Editing a helical minibinder against a DUF2218 domain protein

The target, a DUF2218 domain-containing protein from Pseudonocardiaceae (possibly one domain of it): MIVVIADEFGEDRSTTHTLPRKAGSMPTATGLTETSRARRYLSQLCKHLSNRGMHVETSGDTYGFADFGFGTCTLHAHPHGLVIELDVSEPRALKRAQQALTRDIERFGRRDALTVTWGP

The starting binder, 73 residues long: PPPEEVRRRLRRVRRMLFIFRFILKFSGGSPEARRDFREYRRRLKKAVKEAMRVLREHGVDTSEVEEVLRELD

The site spans several strands of the target and nearby loops. The binder's first helix lies across the strands, around the target's T30, L32, V83 and E85, while its second helix meets the target's H78 and P79. All structures and changes in binding here come from computation, not measurement. Each mutant is compared with the working design, the best so far, which at first is the starting binder.

Is the mutant with R7H, R15F and F22W predicted to bind the target worse? Yes, far worse. All three edits lie in the first helix, and position 7 has no steady contact before or after. The binder's R15 hydrogen-bonds to the target's T30 and the backbone of A29 and L86, and forms a salt bridge with D87. Phenylalanine can do neither, and rests against the target's T30 and T117 to P120. The bulkier W22 gives up the target's E34 for H78 and H80. The binder sits differently, and no single edit can be blamed.

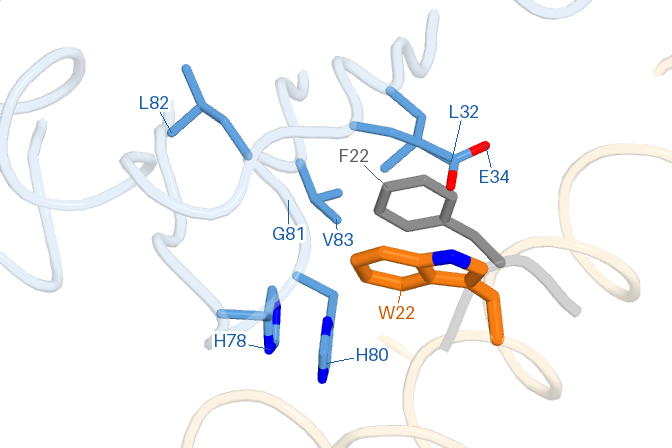
F22W near the target's L32, H78, H80 and V83, with the old side chain gray, the new one orange and target residues blue. In every panel, a dashed line is a polar contact in that particular model; the text follows the consensus of the predictions, so the two can differ.

Weaker or stronger: the binder with F22L, E32M and A33S? Much weaker, by prediction, with no reliable placement on the target. In the working design, the binder's F22 covers the target's L32, E34, G81 and V83. On the second helix, its E32 leans on the target's P79, and its A33 only grazes P79 and H80. Leucine may fill the aromatic ring's space poorly, but these edits cannot be separated.

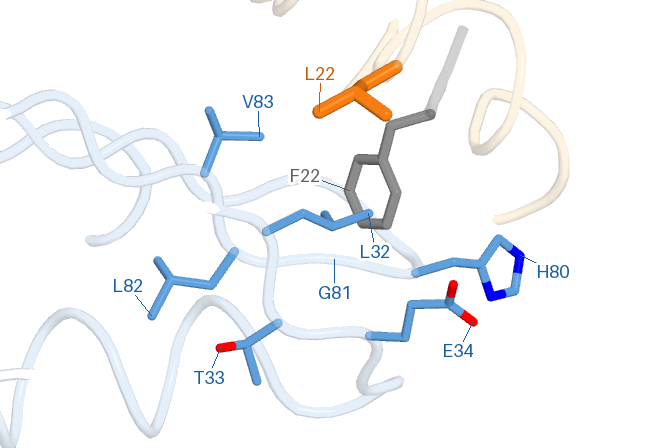
F22L beside the target's L32, E34, G81 and V83.

How do R7D, R11E and R15K change predicted binding? They erode it severely. Position 7 still has no steady contact, and the binder's E11 loses arginine's hold on the target's T28. Its K15 forms a salt bridge with the target's E85 in place of the old network. The binder's F18 and F22 also slip from the target's W118 and V83, respectively, suggesting that the disturbance spreads along the helix.

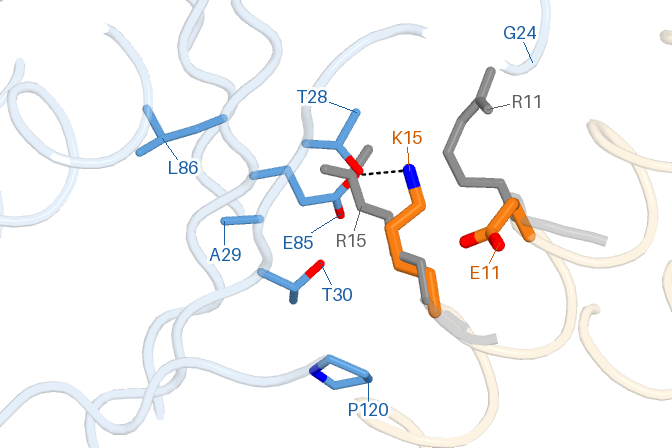
R15K and R11E near the target's T28, T30 and E85.

Is the F18P mutant expected to bind worse? Yes, much worse, and it finds no dependable pose. The binder's F18 normally spreads over the target's T30, L32, W118, G119 and P120. Proline removes that broad ring and lacks the backbone NH needed in the middle of a helix, so both packing and helix shape probably suffer.

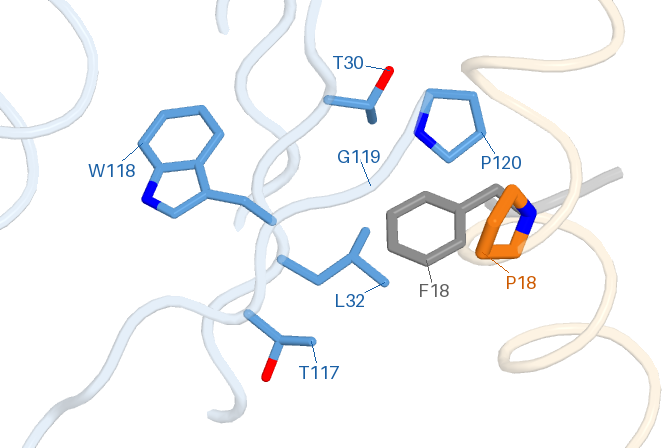
F18P laid onto the earlier design's pose, near the target's T30, L32 and W118.

Weaker or stronger: the binder with R15K alone? Far weaker, in the prediction. Lysine keeps the positive charge and pairs with the target's E85, but the bonds to A29, T30, L86 and D87 disappear, and the binder's F18 leaves the target's W118. Charge alone seems insufficient. Arginine's flat guanidinium group can donate hydrogen bonds to widely spaced partners in a way that lysine's amine cannot.

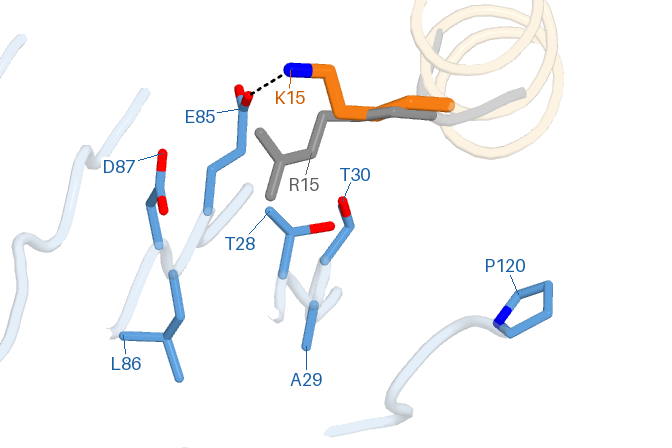
R15K among the target's A29, T30, E85, L86 and D87.

What does I23T do to modelled binding? It weakens it greatly. The binder's I23, in the first helix, packs against the target's H78, whereas the smaller, more polar threonine makes no steady contact. The binder's F22 picks up the target's H80 and its Y40 picks up H78, but its R15 loses the hydrogen bonds to the target's A29, T30 and L86. Position 23 may therefore help seat the whole helix.

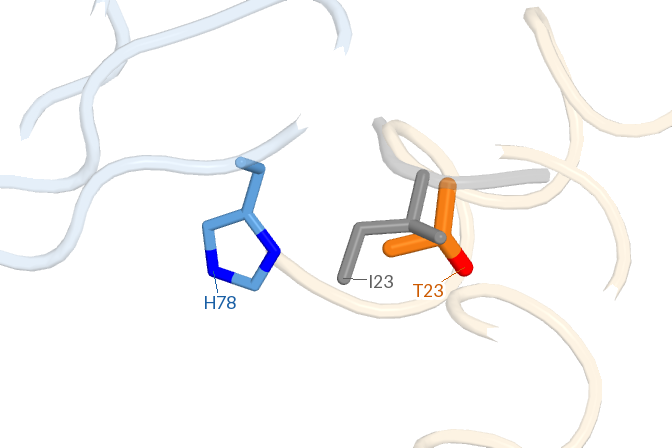
I23T next to the target's H78.

Is the E32Y mutant predicted to bind worse? Yes, by a wide margin. Both glutamate and tyrosine at this second-helix position rest on the target's P79. Aromatic rings often pair well with proline, and the contacts do not explain the loss.

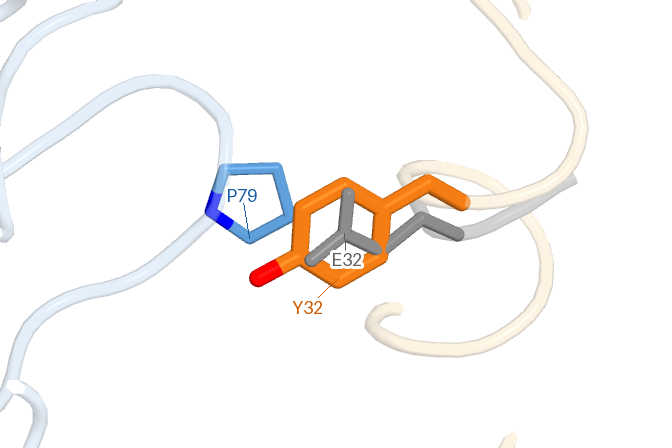
E32Y next to the target's P79.

Weaker or stronger: the binder with I23A? The prediction is much weaker, with no convincing pose. Alanine suits a helix, but its methyl group probably falls short of the target's H78, which isoleucine reaches. As with threonine, a smaller side chain here is costly.

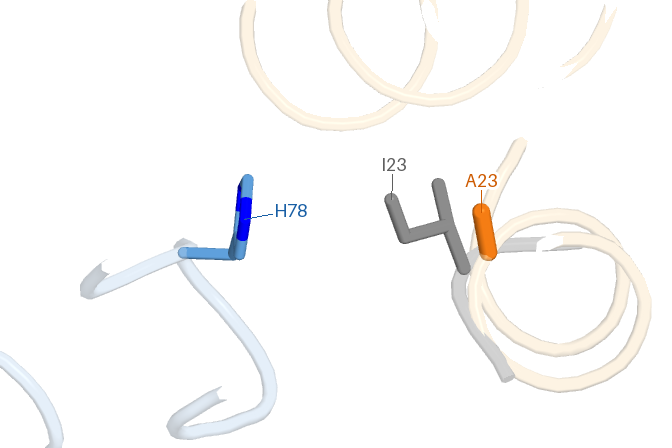
I23A with the target's H78.

How do E4V, R15Y and E32Q affect predicted binding? They erode it sharply, leaving the binder's placement uncertain. The edits alter the binder's contact with the target's A23 at position 4, its polar network at 15 and its contact with the target's P79 at 32. Losing arginine is a plausible cause, given R15K, though the other edits may contribute.

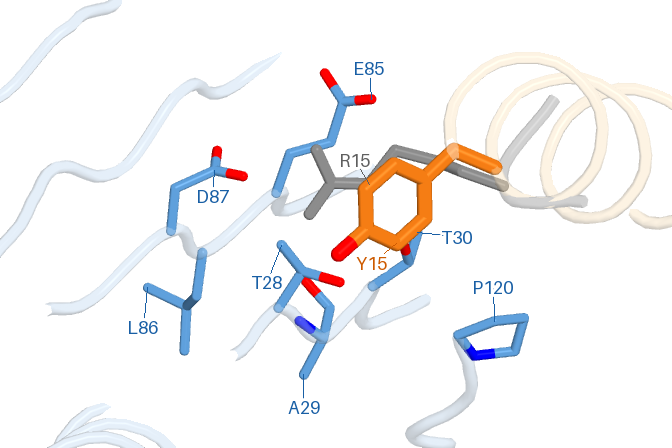
R15Y laid onto the earlier design's pose, near the target's T30, E85 and D87.

Is the R15H mutant expected to bind worse? Yes, far worse. Histidine is shorter than arginine and mostly uncharged, and it only packs against the target's T28. The binder's R12 finds a salt bridge with the target's E85, and its F22 gains the target's H80 but loses V83. Its F18 comes off the target's W118. A neighbouring arginine apparently cannot substitute for the one at 15.

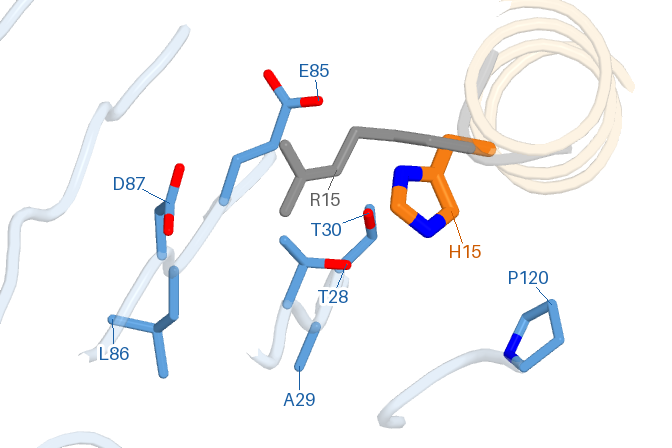
R15H near the target's T28, T30, E85 and D87.

Weaker or stronger: the binder with F18N? Much weaker, as computed, and no trustworthy pose emerges. Asparagine is small and polar, a poor match for the surface around the target's L32, W118 and P120. It is less disruptive to a helix than proline, so the two results together suggest that the large nonpolar ring itself matters.

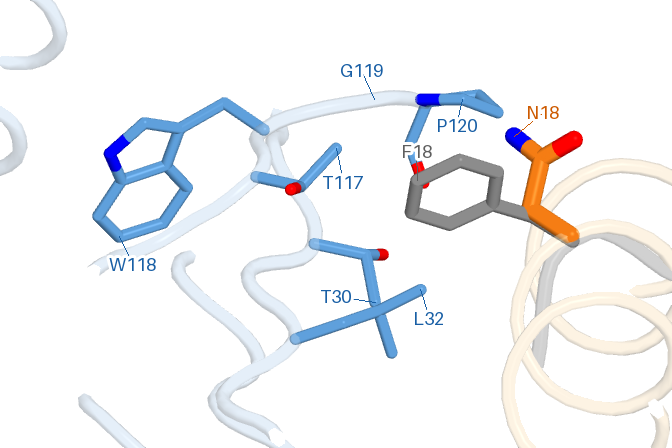
F18N laid onto the earlier design's pose, near the target's L32, W118 and P120.

What does D36E do to predicted binding? It lowers it greatly. The binder's D36, on the second helix, hydrogen-bonds to the target's H78 and packs against both H78 and P79. Glutamate keeps the hydrogen bond and the P79 contact but no longer packs on H78. Its extra methylene may spoil a close fit, although the visible change is small for such a large loss.

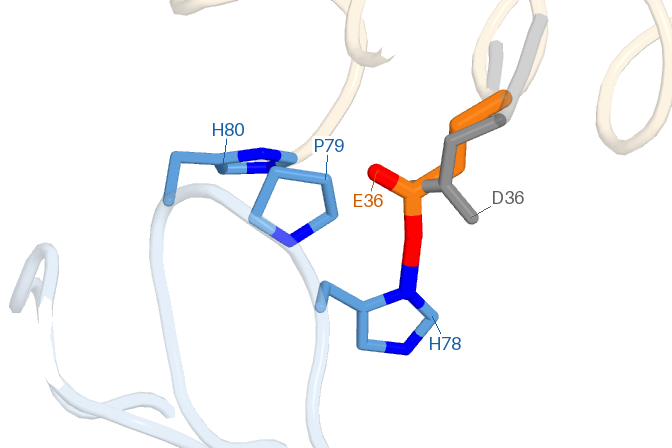
D36E beside the target's H78, P79 and H80.

Is the E4P mutant predicted to bind worse? No, better. The binder's E4 touches the target's A23, while proline makes no steady contact in this mutant, so the contacts do not explain the gain. Proline is often well tolerated at the start of a helix, unlike at mid-helix position 18, and may stiffen this end. E4P joins the working design.

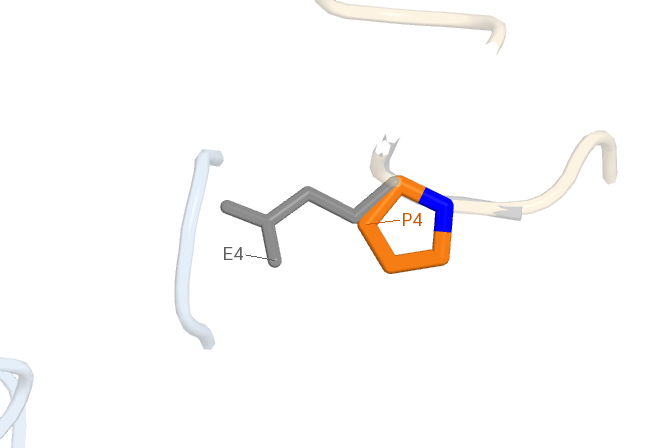
E4P, with the old binder laid onto the new pose and no target residue close enough to be drawn.

Weaker or stronger: the working design with R11F, R12H and D36N? Weaker, by prediction. The binder's F11 still packs on the target's T28, and position 12 has no steady contact either way. Its N36 keeps the hydrogen bond to the target's H78 and the contact with P79, but loses the packing on H78. The binder's R15 gains a salt bridge with the target's E85, while its F18 loses W118. Which edit is responsible remains unclear.

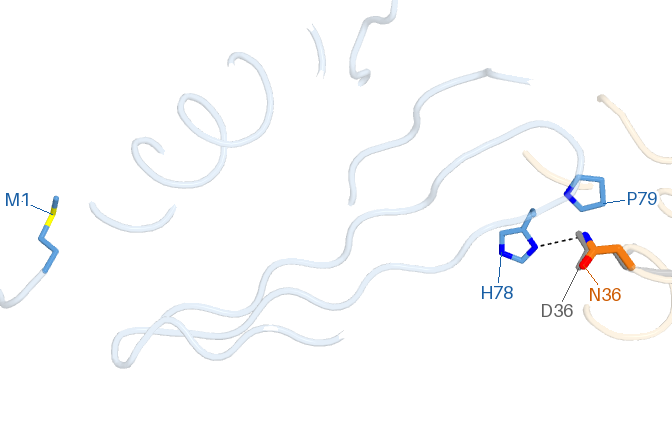
D36N with the target's M1, H78 and P79.

How does I19S change modelled binding? It erodes it heavily. The binder's I19, in the first helix, lies on the target's T30 and V83, and serine keeps only V83. The binder's R11 gains a hydrogen bond to the backbone of the target's M26 and its R15 touches the target's T28, but its F18 loses W118. A small polar group probably leaves a gap in the middle of the interface.

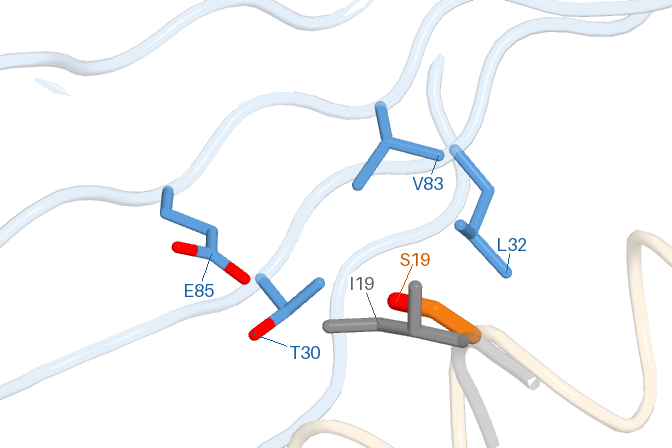
I19S near the target's T30, L32, V83 and E85.

Is the mutant with R7E, I23L and G29K expected to bind worse? No, better. The binder's R7 only brushes the target's A23, whereas E7 packs on the target's G24. The binder's L23 keeps the contact with the target's H78, and its K29 rests on the target's H80, which glycine scarcely reaches. Its R15 adds a salt bridge with the target's E85, and its F22 adds the target's T33. Fuller contact at both ends of the helix may help, but no edit can take the credit alone. All three join E4P in the working design.

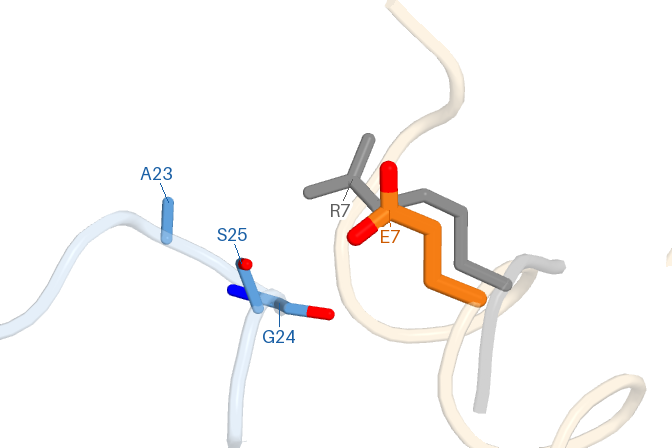
R7E beside the target's A23, G24 and S25.

Weaker or stronger: the working design with L23A, E32R and D36N? The computed binding is weaker. Alanine at 23 hardly reaches the target's H78, while the binder's R32 and N36 keep their predecessors' contacts. The binder's R11 newly touches the target's M26, its K25 forms a salt bridge with the target's E34, and its Y40 hydrogen-bonds to H78. Its F22 loses the target's T33. The smaller residue at 23 is a likely contributor, though this mutant does not isolate it.

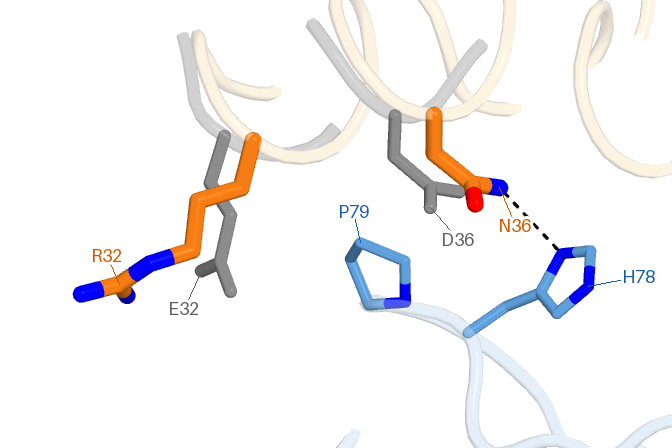
D36N and E32R beside the target's H78 and P79.

What does R11K do to predicted binding? It leaves it about as is. In the working design, the binder's R11 hydrogen-bonds to the backbone of the target's G24 and packs on T28. Lysine bonds to the backbone of the target's M26 instead. This loop seems to accept either long, positive side chain, unlike the site around position 15. The working design keeps R11.

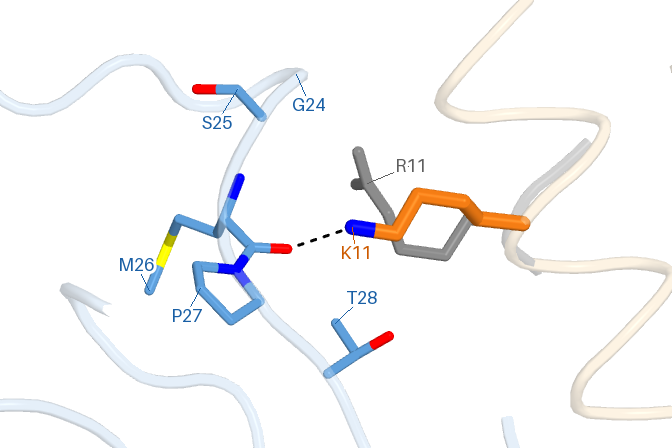
R11K near the target's G24, M26 and T28.

The best design overall carries E4P, R7E, I23L and G29K. It is predicted to bind far better than the starting binder, with a confidently modelled interface in which its P4 does touch the target's A23.

The final sequence: PPPPEVERRLRRVRRMLFIFRFLLKFSGKSPEARRDFREYRRRLKKAVKEAMRVLREHGVDTSEVEEVLRELD

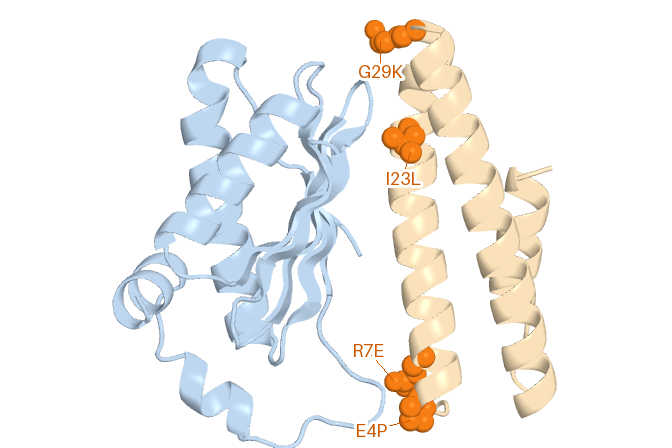
The whole final complex, with the target pale blue, the binder pale orange and the side chains that differ from the start as orange spheres.

The predictions favor a first helix anchored by arginine at binder position 15, which bonds to the target's A29, T30, E85, L86 and D87. Beside it they favor large nonpolar side chains: phenylalanine at 18 over the target's L32 and W118, isoleucine at 19 on T30 and V83, and leucine or isoleucine at 23 against H78. Phenylalanine at 22 belongs to the same patch, though it is edited only in combination. On the second helix, they favor keeping the binder's D36 and E32 against the target's H78 and P79.

The edges allow more freedom. Proline at binder position 4 is predicted to help, arginine and lysine do about equally well at 11, and glutamate at 7 and lysine at 29 are part of a favored combination. The predictions argue against small or polar residues at 18, 19 and 23, proline in the middle of the helix, and tyrosine at 32. They also warn against trusting swaps that merely keep the charge, since R15K and D36E each bring a large predicted loss.